# A nanobody against an iron-sulfur cluster biosynthesis protein

The target is an iron-sulfur cluster biosynthesis protein from Actinomycetes, possibly a single domain of it. The site combines one face of a helix with neighbouring strands and loops.

Target sequence: MLVLTPAAVEAVRAVTSAPNIPESAGLRIGSSGDGQGTLQLSAAEQPSEGDQVVEGEGARVFLEPRVADFLDNKTLDVQLDEQGTAHFLLLDQA

Starting nanobody: QVQLQESGGGLVQPGGSLRLSCAASGETSPFFVDSWVRQAPGEGREWVSRITGREGTTYYADSVKGRFTIARDNVKNTLYLLMDSLKSDDTAVYYCARVLNVAGMPPINETWGQGTQVTVSS

Modelled complex:
Amino acid sequence: MLVLTPAAVEAVRAVTSAPNIPESAGLRIGSSGDGQGTLQLSAAEQPSEGDQVVEGEGARVFLEPRVADFLDNKTLDVQLDEQGTAHFLLLDQA
Amino acid sequence: QVQLQESGGGLVQPGGSLRLSCAASGETSPFFVDSWVRQAPGEGREWVSRITGREGTTYYADSVKGRFTIARDNVKNTLYLLMDSLKSDDTAVYYCARVLNVAGMPPINETWGQGTQVTVSS
């Protein structure tokens, strides 16, 4: 199962904390569909049909079925760059 | 519906000081970028200052560096702009803004206050 670091929990909560975003919203991780295995991030108002939902401490992450097995042994982390932009990254759980 | 609310503007003489406040509703996050932006009459918006990260790293436009100080109180969810040595050029409506930027996504939750007028007049 995908695991979130404490920093990733905070970042995902920030994605879903805006007044105009529904309480069911979360960060969606899917395939870009380019055949290269590239992952795509988006804010989603709710999980799509078949998505795996990873939820804890007010953070919701929706995993597209095509990538859910790949992410099962990963940890989602996040770092800020010098401009204050958040960068999500994947680590092996080891 | 107001999500950010500025206060503390007013009329001040050159060389004077003001403190602007920006009260935010909702949760705080170290991932929010909080900014002050101003707009003088007949001009576009000019970025003034921003504060980022858990440690509160600050950035300033050259026109205000050394005179203005941005600060953030995460307990009160309030952003401040301390303005010293004010000049007539600082006359503007001052807005606070909050945004979440995530690489590979458009800006998230970009929010602006209503603005507060600062007038520096001799």

Numbering runs sequentially along each chain, without an antibody scheme. All structures and binding effects here come from computer prediction, and none from experiment.

Initially, the nanobody's CDR1 loop spans the helix and adjacent strands, CDR2 reaches target Glu10, Glu82 and Gly84, and CDR3 meets both the helix and the strand around target Ala86. Every mutation is made in the working design, the best nanobody so far.

## M105Q

Q: What happens when M105Q puts glutamine in CDR3?

A: The modelled interface deteriorates. Met105 lies against target Leu27, Leu41, Ser42 and Ala43, whereas the glutamine design cannot be placed reliably. A polar amide probably suits this largely hydrophobic patch poorly, and methionine stays.

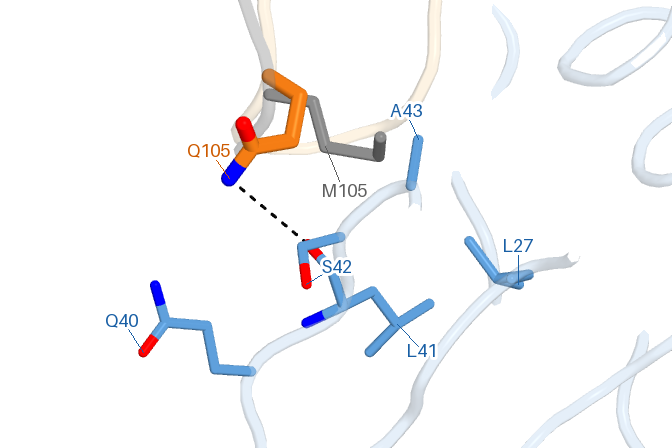
M105Q near target Leu27, Leu41, Ser42 and Ala43, with the old side chain gray, the new one orange and target residues blue. Dashes in these pictures mark polar contacts in a single prediction; the discussion ignores those that don't recur across predictions.

## V33M and L100E

Q: How does a design combining V33M and L100E fare?

A: The predicted effect is negative. Val33 touches target Gly84, and Leu100 covers target Ala14 and Val15; after the mutations, the binding arrangement is uncertain. A charge against nonpolar residues is a plausible cause, though methionine may contribute. Neither is kept.

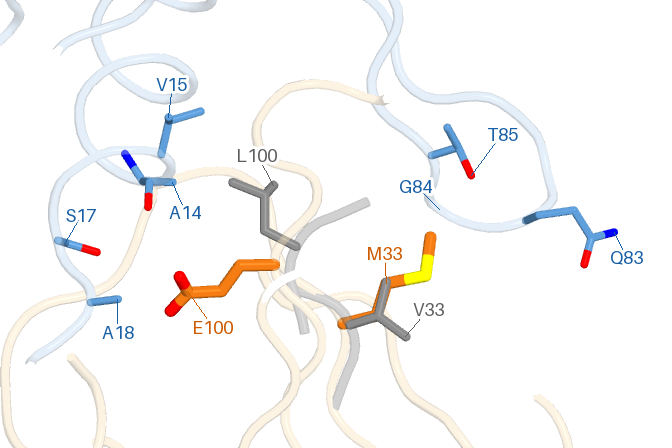
V33M and L100E overlaid on the working design's pose, near target Ala14, Val15 and Gly84.

## N101Y

Q: What does N101Y do in the middle of CDR3?

A: The modelled interface improves, and Tyr101 joins the working design. Like asparagine, it rests against target Thr85 and shares a backbone hydrogen bond with target Ala86. The partners are unchanged, but the ring may offer a broader packing surface.

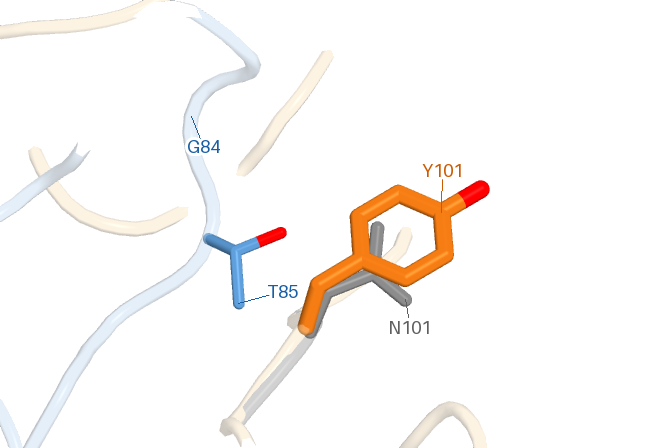
N101Y beside target Gly84 and Thr85.

## T52I and I108L

Q: What follows from pairing T52I with I108L?

A: The predicted effect is strongly positive, and both carry forward. Ile52 keeps threonine's contact with target Gly84 and adds Gln83, while Leu108 meets target Val15 as isoleucine does. Fuller nonpolar packing by CDR2 may explain the gain, but the two contributions cannot be separated.

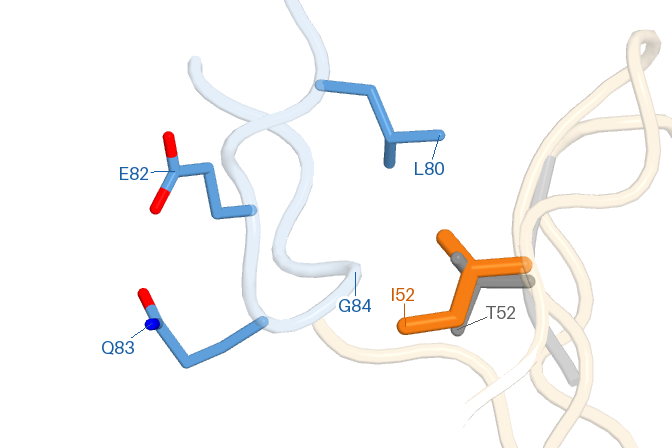
T52I with target Leu80, Glu82, Gln83 and Gly84.

## R54L

Q: How does CDR2 respond to R54L?

A: The modelled interface deteriorates, so arginine remains. Arg54 forms a salt bridge with target Glu10, whereas leucine finds no lasting partner. Losing the charge pair is the likely cost.

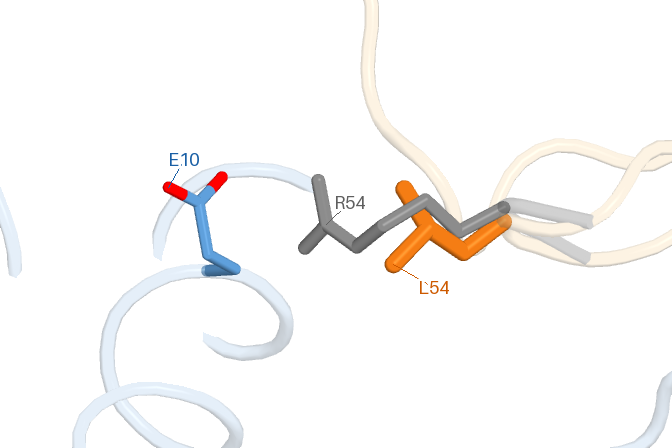
R54L opposite target Glu10.

## V102F

Q: What if V102F introduces an aromatic ring?

A: The predicted effect is strongly negative, and valine stays. Val102 sits against target Phe88; phenylalanine also reaches target Ala11, Val15 and Ala86, but binder Phe32 loses target Ala14. The ring may wedge the surfaces apart, so touching more residues need not mean fitting better.

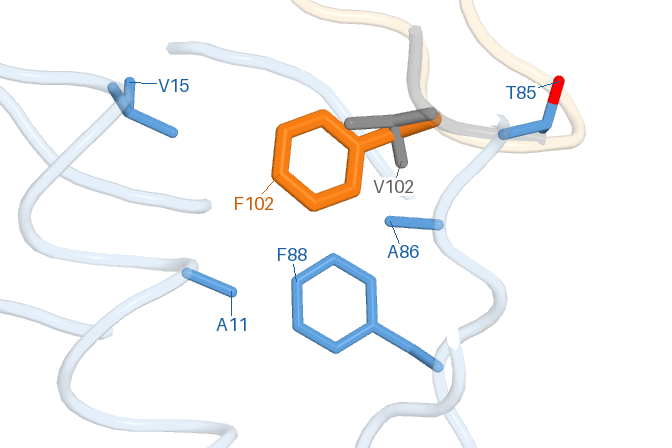
V102F among target Ala11, Val15, Ala86 and Phe88.

## I52Q and A103T

Q: What comes of two polar mutations, I52Q and A103T?

A: The modelled interface deteriorates, and both are dropped. Gln52 trades isoleucine's packing against target Gln83 and Gly84 for a hydrogen bond to the target Glu82 backbone. Thr103 keeps alanine's contacts with target Ala86 and His87 and adds a hydrogen bond to that histidine. These bonds may not repay the lost packing and the cost of shedding water.

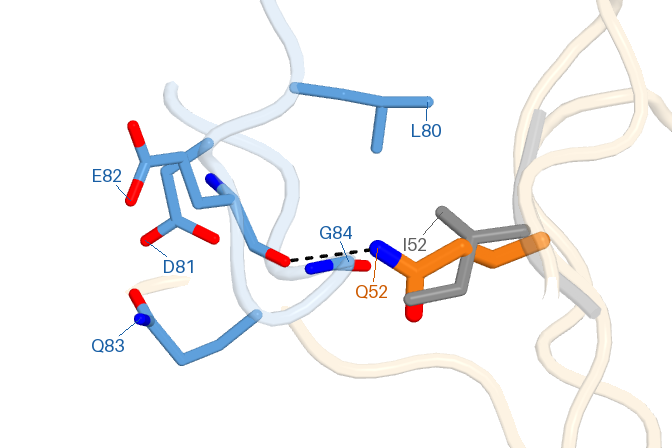
I52Q beside the target stretch from Leu80 to Gly84.

## Y101G

Q: Where does Y101G leave the design?

A: The modelled interface deteriorates sharply, so tyrosine is retained. Tyr101 engages target Thr85 and Ala86, but with glycine no dependable complex emerges. Glycine can still form backbone bonds, which suggests that lost side-chain packing or extra loop flexibility is responsible.

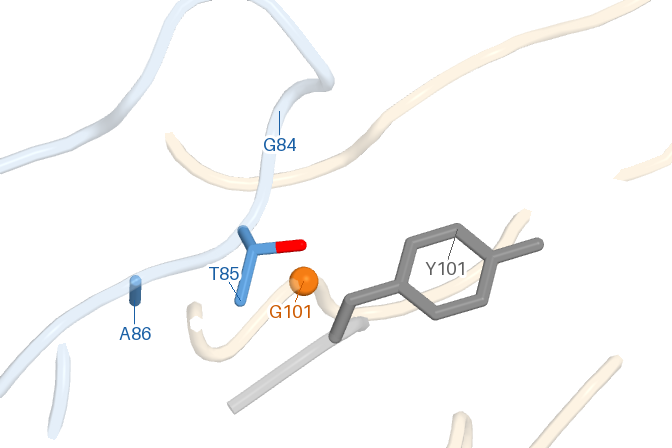
Y101G overlaid on the working design's pose, by target Gly84, Thr85 and Ala86.

## L100I

Q: What is the effect of L100I, an exchange of isomers?

A: The predicted effect is negative, and leucine stays. Leu100 contacts target Ala14 and Val15, while isoleucine holds only Ala14. Branching closer to the backbone apparently fits this helix surface less well.

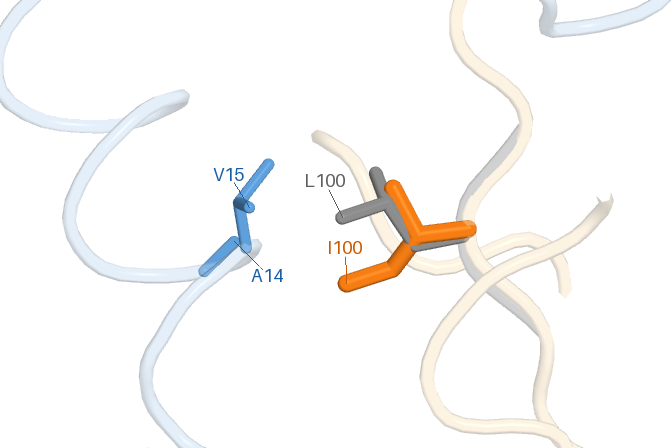
L100I against target Ala14 and Val15.

## V102T

Q: How does the design take V102T?

A: The modelled interface deteriorates greatly, and threonine is rejected. Valine's packing against target Phe88 gives way to glancing contact with target Thr85, Ala86 and Phe88. Binder Ile52 also loses target Gln83, and binder Met105 loses target Ala43. Since size hardly changes, a hydroxyl in nonpolar surroundings is the probable cause.

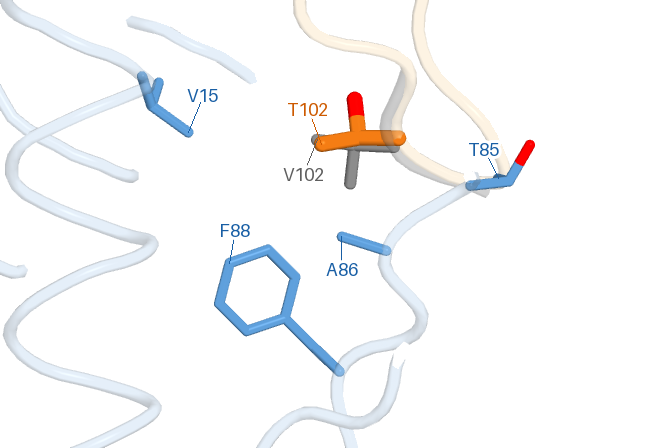
V102T near target Val15, Thr85, Ala86 and Phe88.

## L100N

Q: What does L100N do to the prediction?

A: The predicted effect is strongly negative, and leucine remains. Where Leu100 covers target Ala14 and Val15, the asparagine design has no trustworthy placement. Together with the isoleucine result, this suggests that both hydrophobicity and shape matter here.

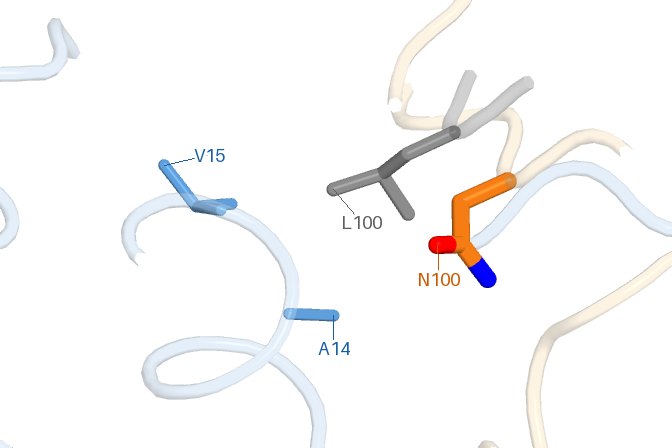
L100N facing target Ala14 and Val15.

## A103W

Q: What happens when A103W brings in tryptophan?

A: The predicted effect is roughly neutral, so alanine stays. Either residue touches target His87 and makes a backbone hydrogen bond with target Ala86. This position seems to work mainly through its backbone, with room for a large side chain.

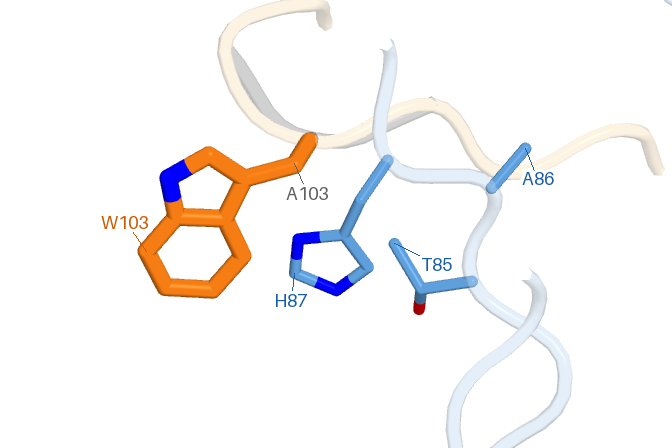
A103W alongside target Thr85, Ala86 and His87.

## R50H

Q: How does R50H in CDR2 affect the design?

A: The modelled interface is essentially unchanged, and arginine is kept. Arg50 only grazes target Gln83, and histidine has no consistent partner, so there is probably little to lose.

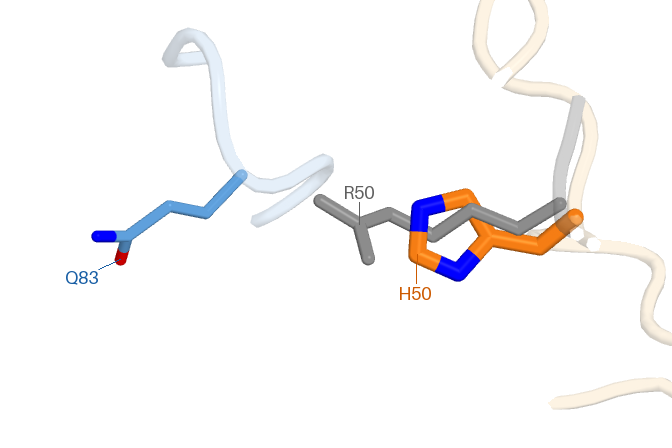
R50H near target Gln83.

## P30G and R54D

Q: What results from making P30G and R54D together?

A: The modelled interface deteriorates markedly, and neither is adopted. Pro30's packing against target Glu10 becomes a hydrogen bond from the glycine backbone, and binder Ser29 gains a hydrogen bond to Glu10 too. Asp54, however, loses arginine's salt bridge to that glutamate and finds no replacement. Charge reversal is a likely cause, consistent with R54L, though a looser CDR1 may add to it.

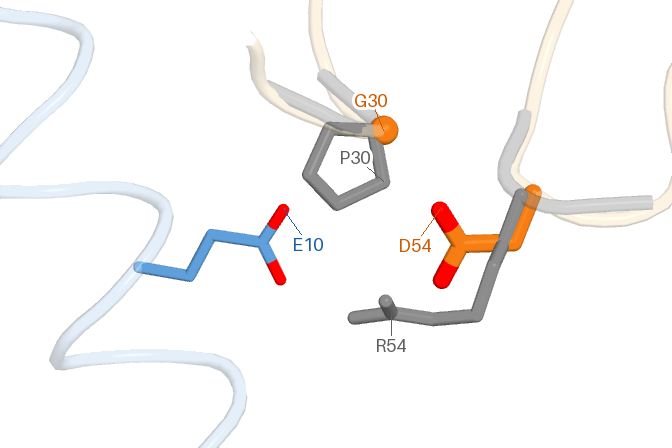
P30G and R54D around target Glu10.

## E27F and Y101R

Q: How does a design with E27F and Y101R compare?

A: The predicted effect is about neutral, and the working design stands. Glu27's salt bridge with target Arg13 gives way to ring packing against target Arg13, Ala14 and Ser17. Arg101 preserves tyrosine's contacts with target Thr85 and Ala86, while binder Phe31 loses target Ala86. The mutations may each matter little, or they may cancel.

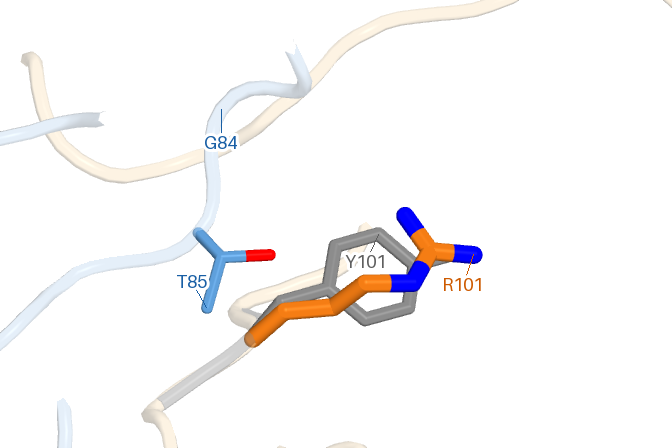
Y101R next to target Gly84 and Thr85.

## T28Y

Q: What does T28Y do in CDR1?

A: The modelled interface improves, and Tyr28 enters the working design. Neither threonine nor tyrosine touches the target consistently, so the contacts do not explain the gain.

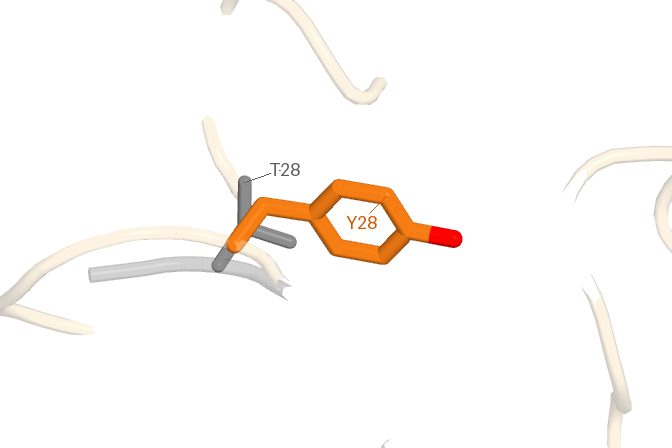
T28Y, with no target residue near enough to be drawn.

## V102L and N109Y

Q: What happens when CDR3 receives V102L and N109Y?

A: The predicted effect is strongly negative, and both are discarded. Unlike valine, Leu102 only brushes target Phe88 and its neighbours. Asn109 hydrogen-bonds to the backbone of target Ala14 and Val15 and touches Ala18; tyrosine gives up those bonds and lies against target Ser17, Ala18 and Pro19. Binder Met105 also loses target Leu27. Either mutation could be unseating the loop.

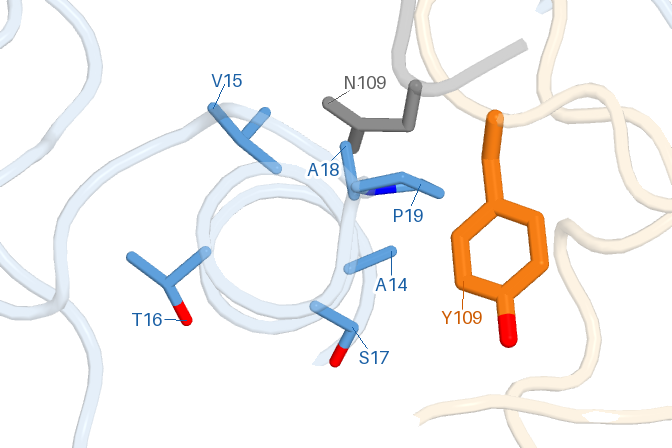
N109Y beside the target stretch from Ala14 to Pro19.

## T57S and Y59R

Q: What do T57S and Y59R do together in CDR2?

A: The predicted effect is positive, and both are kept. Position 57 has no persistent target partner before or after, and Arg59 hydrogen-bonds to the target Glu82 backbone as tyrosine does. A positive charge near that acidic residue may help, but the contacts reveal neither the cause nor which mutation matters.

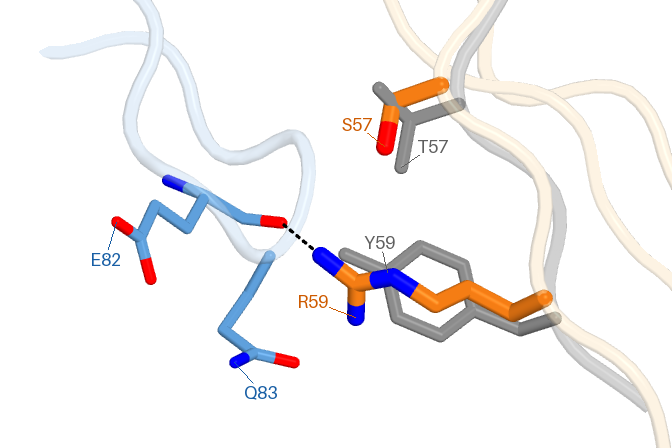
Y59R and T57S near target Glu82 and Gln83.

## What this target wants from a binder

The best design carries T28Y, T52I, T57S, Y59R, N101Y and I108L. Its modelled interface improves greatly on the starting one and is predicted with confidence.

Final nanobody: QVQLQESGGGLVQPGGSLRLSCAASGEYSPFFVDSWVRQAPGEGREWVSRIIGREGSTRYADSVKGRFTIARDNVKNTLYLLMDSLKSDDTAVYYCARVLYVAGMPPLNETWGQGTQVTVSS

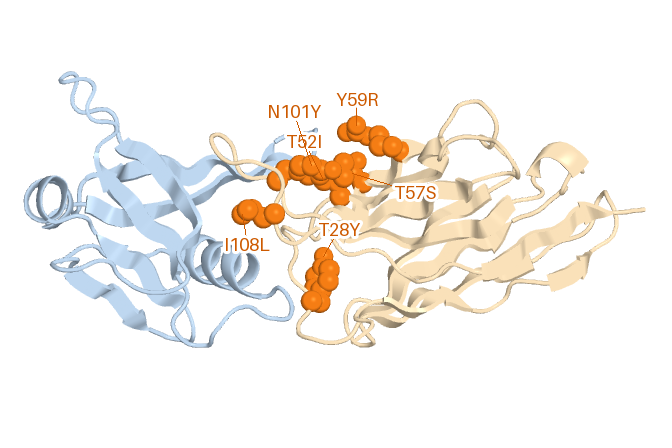
The final complex, with the target pale blue, the binder pale orange and side chains that differ from the start as orange spheres.

The predictions favor a closely fitted, hydrophobic CDR3: leucine at 100 against target Ala14 and Val15, compact valine at 102 against target Phe88, and methionine at 105 over target Leu27 and Leu41. Binder positions 101 and 103 bond through their backbones to target Ala86. Position 101 prefers a substantial side chain such as tyrosine, while 103 accepts alanine or tryptophan.

Around this core, the predictions favor Arg54 opposite target Glu10 and, for unclear reasons, binder Tyr28. On the binder, Ile52 with Leu108 and Ser57 with Arg59 are supported only as pairs, and Asn109 appears worth keeping, although no design isolates it. Binder Phe31 and Phe32 supply aromatic packing but are never varied.

The predictions argue against polar side chains at binder positions 100, 102 and 105, extra bulk at 102, glycine at 101 and loss of the positive charge at 54. They also caution against adding hydrogen bonds at the expense of existing packing or charge pairing.